Scientist: The target is a DNA polymerase beta domain protein region from Methanomicrobiaceae: MYQMCRINIEESEGSFESLKLEIKRLAGKIRLRWNVERIILYGSVARGDYNEASDVDLLVVADFKERFHKRPGEIMEMTELPVEAICYTKEEFGEMLKRQNSFVCTILDEGILI

The starting binder is this nanobody, with residues numbered sequentially along each chain: EVQLVESGGRLVRTGGSLRLSCAASGLTISDYYMSWFRQAPGKEREVVADISLGGSSKWHADFVKGRFTISRDNAKNTVYLQMNSLKPEDTAVYYCARHSPYRPSSPDHWGQGTQVTVSS

Structure prediction before any mutation:
């Protein structure tokens, strides 16, 4: 069960640096839980054009054992941030790359490795 | 128009084996996760197995682990469920389903189902 959380953007520079710190903290928790190949921040937060309704969009490539649609919930439970996570194993991610999936390719082009 | 059509369900004796097929038409399955579900009389529909779009990751529910194996042949646009060591409690209508790899919550397409009946 997910709870919708909103990004606090009332202060321009201070709130943005706080958001980056919280995202870095989340990435640390993810790395403690799974063997992570990569975490990519993408979407409006990565571009810097986000608002209070924006999600924190993450692509996580790791050694997940969970059923694929259960994985985002595991990450959402780690944080108060409004995370939208896409979670692939290394093998699944490789499948997407071999097929040159446009969504994954866009994330690789525009995302921030964290 | 998307159609998923299951086949292969029939009556078998306890200990027997079956292979179910799910053929897709009007859509491709190669970029999608696929699942098998089942629904026994008087019970809720439950997930049996999942498979990733290239087949590199497979998941099986504990109640079928070691007995059932999901597989796929993307060239034939088909998903399979190999069912071994069948038990009467495996009696159910079996459904295949397609899931977006980007939004994995609910399946976006379901088949009509195929009846599997396992006799004592």
């Amino acid at each position: 069960m997910y709870q919708m959380c909103r990004i606090n953007i009332e202060e321009s520079e201070g709130s943005f640096e706080s958001l980056k710190l919280e995202i870095k903290r989340l990435a640390g928790k993810i790395r403690l839980r799974w063997n992570v190949e990569r975490i990519i921040l993408y979407g409006s937060v990565a571009r810097g054009d986000y608002n209070e309704a924006s999600d924190v969009d993450l692509l996580v490539v790791a050694d997940f054992k969970e059923r694929f649609h259960k994985r985002p919930g595991e990450i959402m439970e780690m944080t108060e941030l409004p995370v939208e996570a896409i979670c692939y194993t290394k093998e699944e991610f490789g499948e997407m790359l071999k097929r040159q999936n446009s969504f994954v390719c866009t994330i690789l082009d525009e995302g921030i490795l964290i | 128009e998307v159609q998923l059509v299951e086949s292969g369900g029939r009556l078998v004796r306890t200990g027997g084996s079956l292979r179910l097929s799910c053929a897709a038409s009007g859509l491709t399955i190669s970029d999608y996760y696929m699942s098998w579900f089942r629904q026994a009389p008087g019970k809720e529909r439950e997930v049996v197995a999942d498979i990733s779009l290239g087949g590199s990751s497979k998941w099986h529910a504990d109640f079928v682990k070691g007995r059932f194996t999901i597989s796929r042949d993307n060239a034939k646009n088909t998903v399979y469920l190999q069912m071994n060591s069948l038990k009467p409690e495996d009696t159910a209508v079996y459904y295949c389903a397609r899931h977006s790899p980007y939004r994995p919550s609910s399946p976006d397409h379901w088949g009509q189902g195929t009846q599997v009946t396992v006799s004592s």

Colleague: Every structure and outcome here is a computed prediction, not a laboratory measurement.

Scientist: Would the nanobody bind better or worse after Y33L?

Colleague: Far worse, by the prediction. In the binder's CDR1, Y33 rests against target F68 and E92 and hydrogen bonds to E92. Leucine has neither the flat ring nor the hydroxyl. The mutant has no reliable modelled pose, so either loss could be responsible.

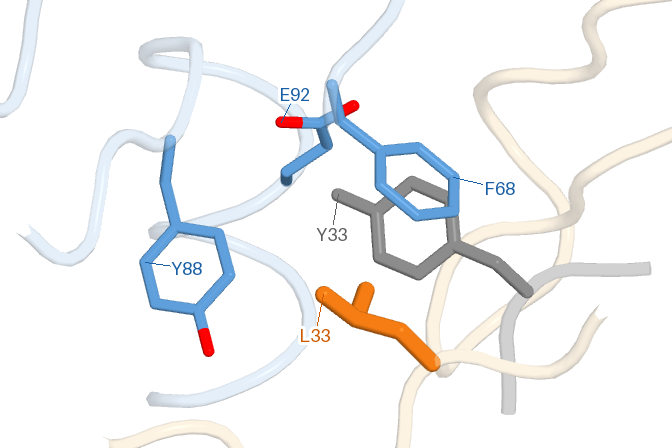
Y33L beside target F68, Y88 and E92, with the old side chain in gray, the new one in orange and target residues in blue. These views use one predicted model apiece and draw its polar contacts as dashes; some don't hold up in repeat predictions, and the text doesn't count them.

Scientist: Is S30Q+Y33R worse at binding than the best design so far?

Colleague: Yes, it is predicted to be worse. In CDR1, the S30 backbone hydrogen bonds to target R99. Arginine at 33 could in principle pair with target E92, but it gives up the ring against target F68. That may be the cost, though the mutant's placement is uncertain and the mutations come together.

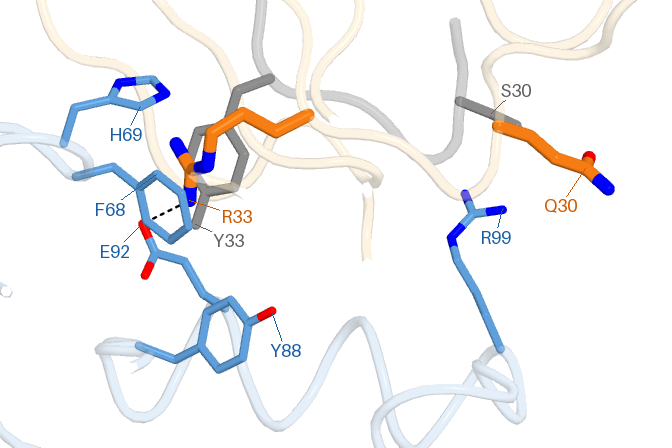
S30Q+Y33R with target F68, H69, Y88, E92 and R99.

Scientist: Gain, loss or no change from Y102F+P104L?

Colleague: A large predicted loss. In CDR3, Y102 lies against target M96, N101 and F103 and hydrogen bonds to N101, while binder P104 meets target F68 and H69. The pair removes a hydroxyl and a backbone restraint, but without a dependable pose I cannot say which matters.

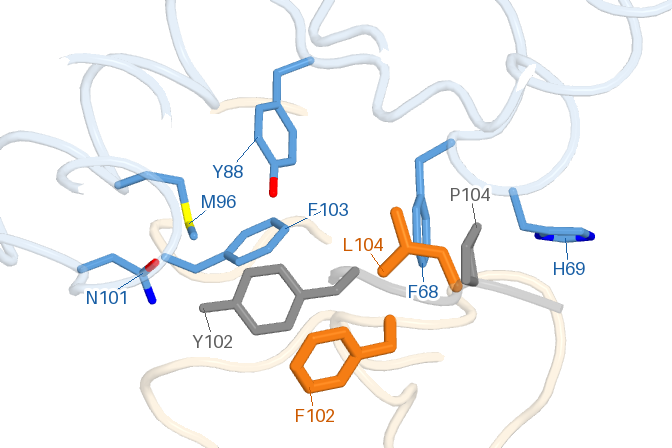
Y102F+P104L laid onto the earlier design's pose, near target F68, H69, M96, N101 and F103.

Scientist: Would Y33F hurt the binder's grip on the target?

Colleague: No, predicted binding holds steady. F33 loses the hydrogen bond to target E92, but still touches F68 and E92 and adds Y88. Set beside leucine, this suggests that the ring matters more than the hydroxyl. The starting design stays in place.

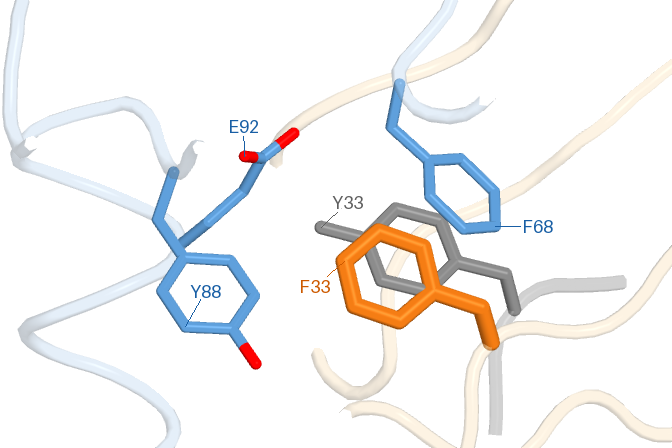
Y33F with target F68, Y88 and E92.

Scientist: Would binding be better or worse after S35Y+S57K?

Colleague: Worse, as modelled. S35 in CDR1 only grazes target R67, whereas S57 in CDR2 hydrogen bonds to target T89 and E92. Both replacements are much larger, so crowding or lost serine bonds are plausible causes, though no clear pose emerges to show either.

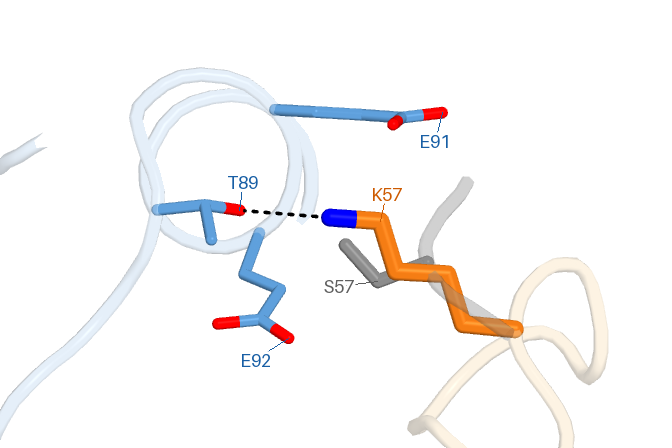
S57K with target T89, E91 and E92.

Scientist: Is K58T+P101V a worse binder than the best design so far?

Colleague: Yes, it is expected to be worse. K58 in CDR2 has no consistent target contact, while the backbone of P101 in CDR3 hydrogen bonds to target Y88. Proline may hold that backbone in position, making it the likelier cause, but this pair cannot establish that.

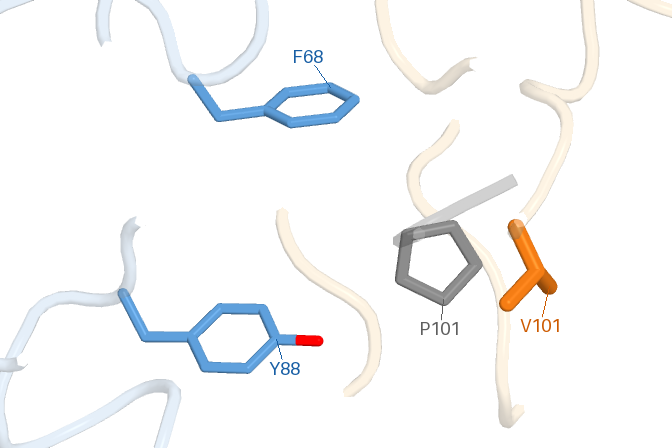
P101V laid onto the earlier design's pose, near target F68 and Y88.

Scientist: Gain, loss or no change from D50Q?

Colleague: A large loss in predicted binding. D50 in CDR2 sits against target R67 and forms a salt bridge with it. Glutamine can hydrogen bond but has no negative charge, and the mutant finds no settled pose. The charge pair is probably an anchor.

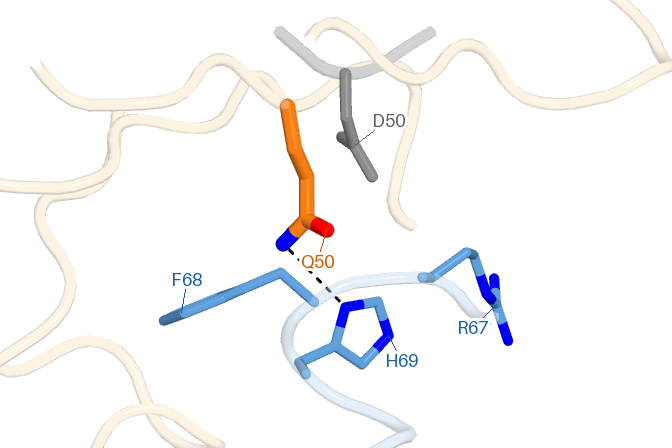
D50Q with target R67, F68 and H69.

Scientist: Would D50F+W59Y hurt the grip?

Colleague: Yes, it is predicted to weaken binding greatly. Both CDR2 residues originally lean on target R67. Aromatic rings can stack with arginine, but this pair removes the salt bridge and shrinks the ring at 59. Losing the aspartate may be enough, so W59Y cannot be judged separately.

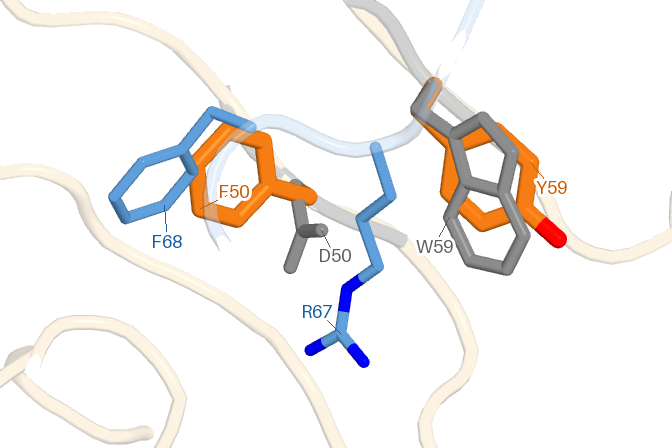
D50F+W59Y laid onto the earlier design's pose, near target R67 and F68.

Scientist: Better or worse after S57T+P101I?

Colleague: Worse, the prediction suggests. Threonine keeps a hydroxyl for target T89 and E92 but adds a methyl group, while isoleucine removes the proline ring where CDR3 bonds to target Y88. Either could disturb the hydrogen bond geometry, though the new contacts are uncertain.

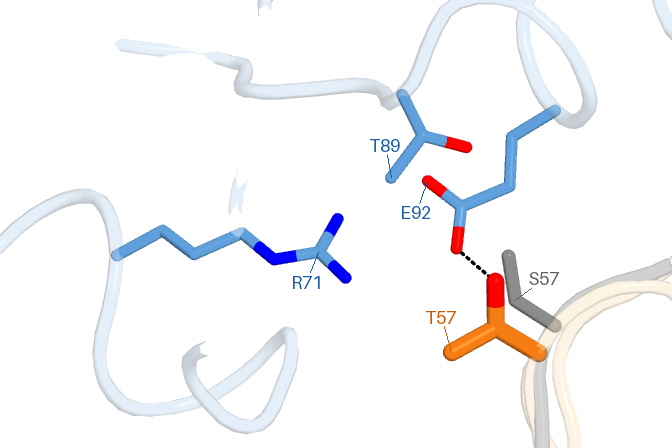
S57T with target R71, T89 and E92.

Scientist: Does S30R+D50G bind worse than the best design so far?

Colleague: Yes, far worse in the prediction. Glycine removes the side chain that pairs with target R67, and arginine at 30 brings a positive charge near target R99. Repulsion is possible, but the result also fits the earlier losses on replacing binder D50.

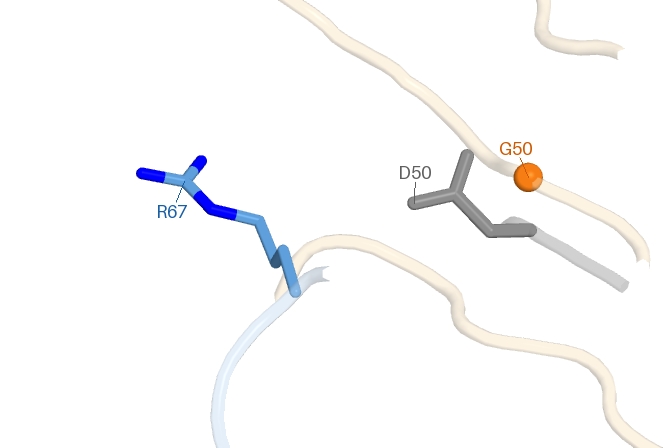
D50G with target R67.

Scientist: Gain, loss or no change from S57H?

Colleague: A predicted loss. Histidine can make hydrogen bonds, but its ring probably cannot fit where the small serine reaches target T89 and E92. Although the mutant cannot be placed reliably, this single mutation shows that binder position 57 is itself sensitive.

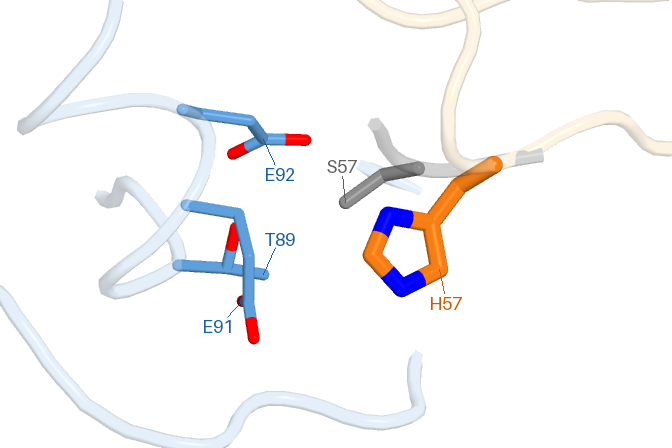
S57H with target T89, E91 and E92.

Scientist: Would G54S+S100H loosen the binder's hold?

Colleague: Yes, weaker binding is expected. The G54 backbone in CDR2 hydrogen bonds to target E95, and S100 in CDR3 just brushes target F68. Glycine may allow a turn that serine strains, or histidine may be too bulky. The starting design remains the best so far.

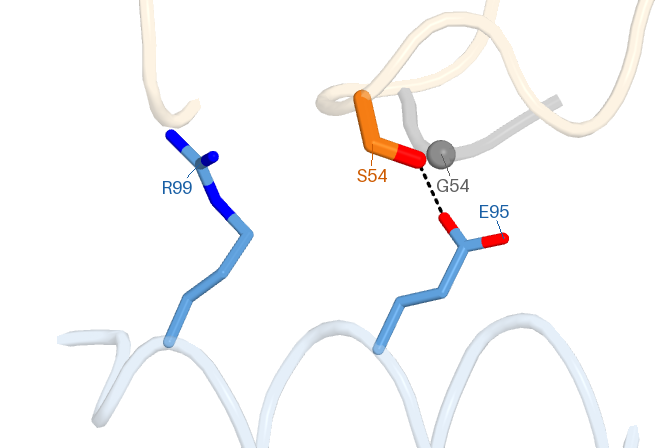
G54S with target E95 and R99.

Scientist: Would the nanobody bind better or worse after H99Y+Y102F?

Colleague: Better, by the prediction, and both CDR3 mutations carry forward. Binder H99 touches target F68, whereas the larger Y99 reaches H69 as well. Binder F102 gives up the hydrogen bond to target N101 but stays against M96, N101 and F103, a largely hydrophobic patch that suits phenylalanine. Broader aromatic packing may explain the gain, though neither mutation is tested alone.

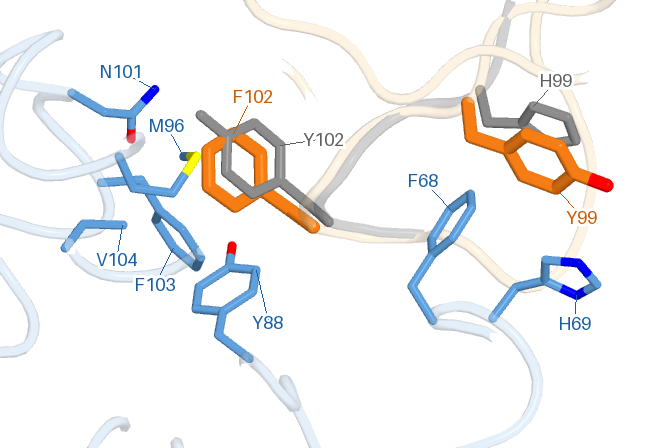
H99Y+Y102F with target F68, H69, M96, N101 and F103.

Scientist: Is P101V alone worse at binding than this new best design?

Colleague: Yes, it is modelled as worse. V101 finds target F103 but loses the backbone bond to target Y88. Binder D31 gains a hydrogen bond to target N101, yet binder S52 and the backbones of G54 and S56 lose theirs to target E95. Proline thus seems to support the seating of CDR2 as well as its own loop, and it stays.

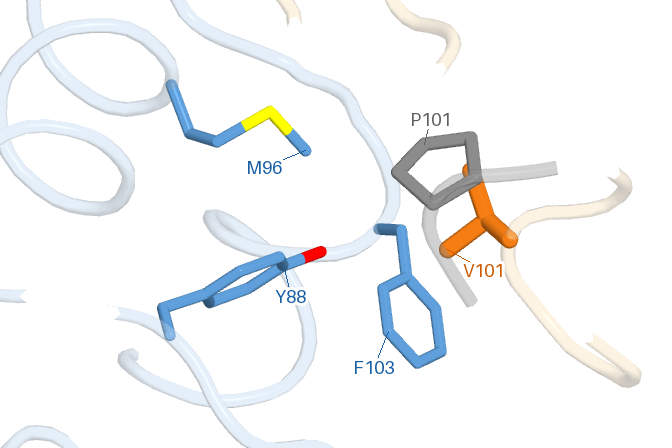
P101V with target Y88, M96 and F103.

Scientist: Gain, loss or no change from D50E+S56R?

Colleague: A large computed loss. Binder D50 now pairs with target R67 and touches F68, while binder S56 bonds to target E95 through both backbone and side chain. Glutamate keeps the charge but is longer, and arginine replaces a compact hydroxyl. Suitable charges are apparently not enough, though with no trustworthy pose the blame cannot be divided.

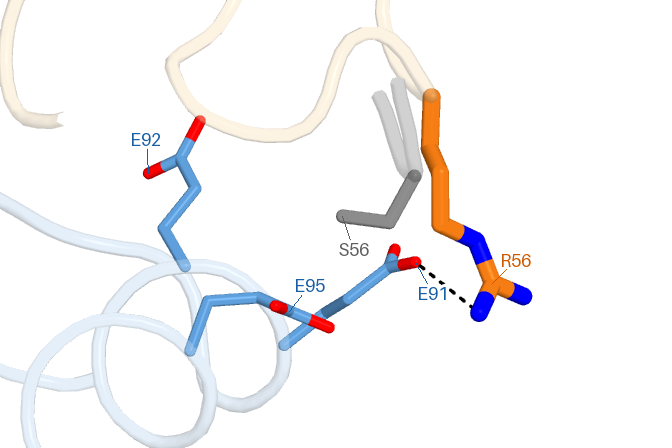
S56R with target E91, E92 and E95.

Scientist: Would S30G+Y33F hurt the grip?

Colleague: No, it is predicted to improve it, and this becomes the best design so far. Binder S30 has by now only a glancing contact with target R99, whereas G30 makes a backbone hydrogen bond to it. Binder F33 again trades its hydrogen bond to target E92 for contact with Y88. Glycine's flexibility may help CDR1 settle, but Y33F alone is neutral only in the starting design as far as we know, so the credit belongs to the pair.

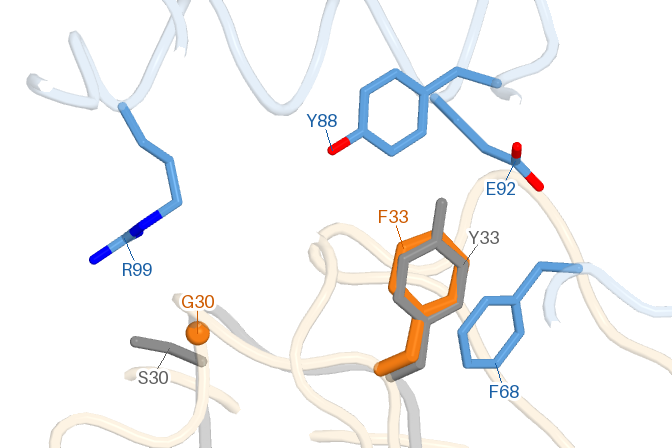
S30G+Y33F with target F68, Y88, E92 and R99.

Scientist: Better or worse after S105G?

Colleague: Neither, predicted binding is similar. This CDR3 position only skims target H69 as either serine or glycine, so its side chain seems to contribute little. The serine is kept.

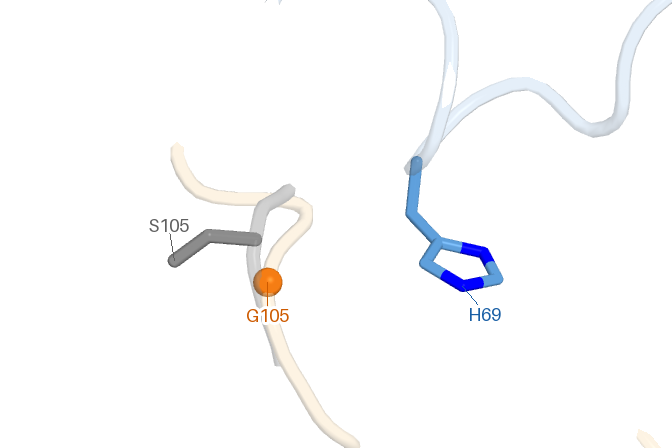
S105G with target H69.

Scientist: Is F33Y+P101V worse at binding than the best design so far?

Colleague: Yes, it is predicted to be far worse, and neither mutation is kept. Y33 regains the hydrogen bond to target E92. However, V101 exchanges the backbone bond to target Y88 and contact with M96 for contact with F103, and binder G55 loses its backbone bond to target E95. This echoes P101V alone, although the contacts do not explain why the loss is larger.

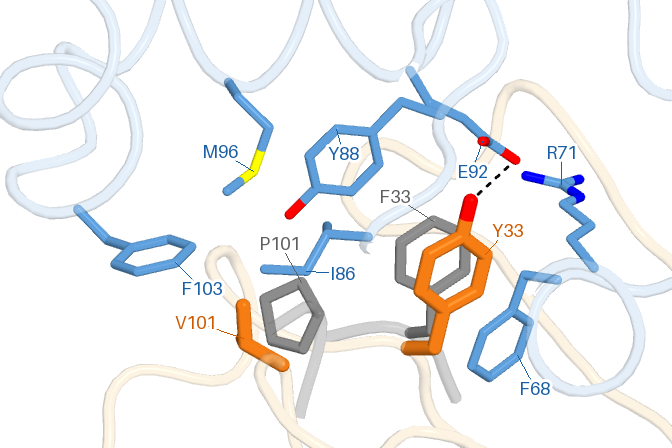
F33Y+P101V with target F68, Y88, E92, M96 and F103.

Scientist: Gain, loss or no change from P104L?

Colleague: A predicted gain, and it is kept. In CDR3, proline lies against target F68 and H69, while leucine contacts F68 and Y88, aromatic neighbours that suit its hydrophobic side chain. New backbone hydrogen bonds link binder S105 to target H69 and binder D31 to target Q100, and binder F102 also reaches Q100. Releasing the proline may let the loop resettle. Since Y102F+P104L fares so poorly in the starting design, the benefit seems to depend on one or more of H99Y, S30G and Y33F.

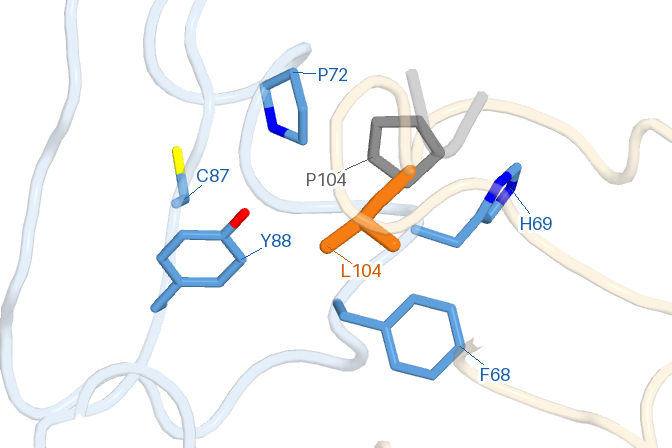
P104L with target F68, H69, P72, C87 and Y88.

Scientist: Which design is best overall?

Colleague: The one carrying S30G+Y33F+H99Y+Y102F+P104L. It is predicted to bind far better than the start, with moderate confidence in its modelled interface.

Its sequence is: EVQLVESGGRLVRTGGSLRLSCAASGLTIGDYFMSWFRQAPGKEREVVADISLGGSSKWHADFVKGRFTISRDNAKNTVYLQMNSLKPEDTAVYYCARYSPFRLSSPDHWGQGTQVTVSS

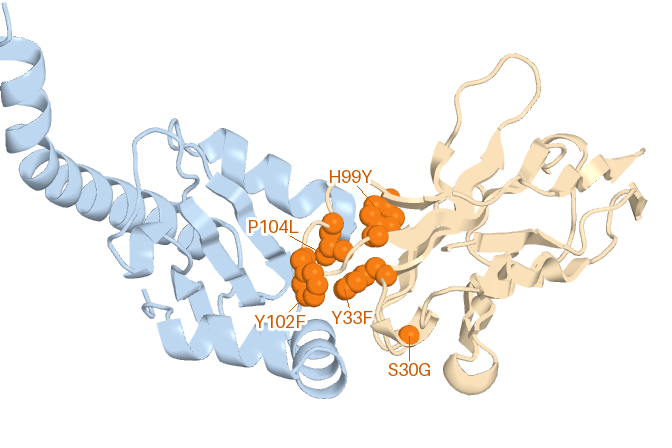
The whole final complex, with the target in pale blue, the binder in pale orange and side chains that differ from the start as orange spheres.

Scientist: What does this target want from a binder?

Colleague: The predictions favor aromatic and hydrophobic side chains around target F68, H69 and Y88, supplied by binder F33, Y99 and L104, with binder F102 against target M96 and F103. The hydroxyls at binder positions 33 and 102 appear dispensable, and leucine at 104 is favored only in the later design.

Around that packing, they favor closely fitted polar contacts. Target R67 takes a salt bridge from binder D50, flanked by V47 and W59. Target E92 and E95 take hydrogen bonds from the small serines and the backbone of CDR2. Binder G30 and D31 engage target R99, and binder P101 presents its backbone to target Y88. Binder R103 also pairs with target E84, though no mutant tests it.

The predictions argue against replacing binder D50 or P101, removing the ring at 33, or enlarging S57. They also give no support to adding long positive side chains to CDR2 simply because the target is acidic there, although those mutations appear only in pairs.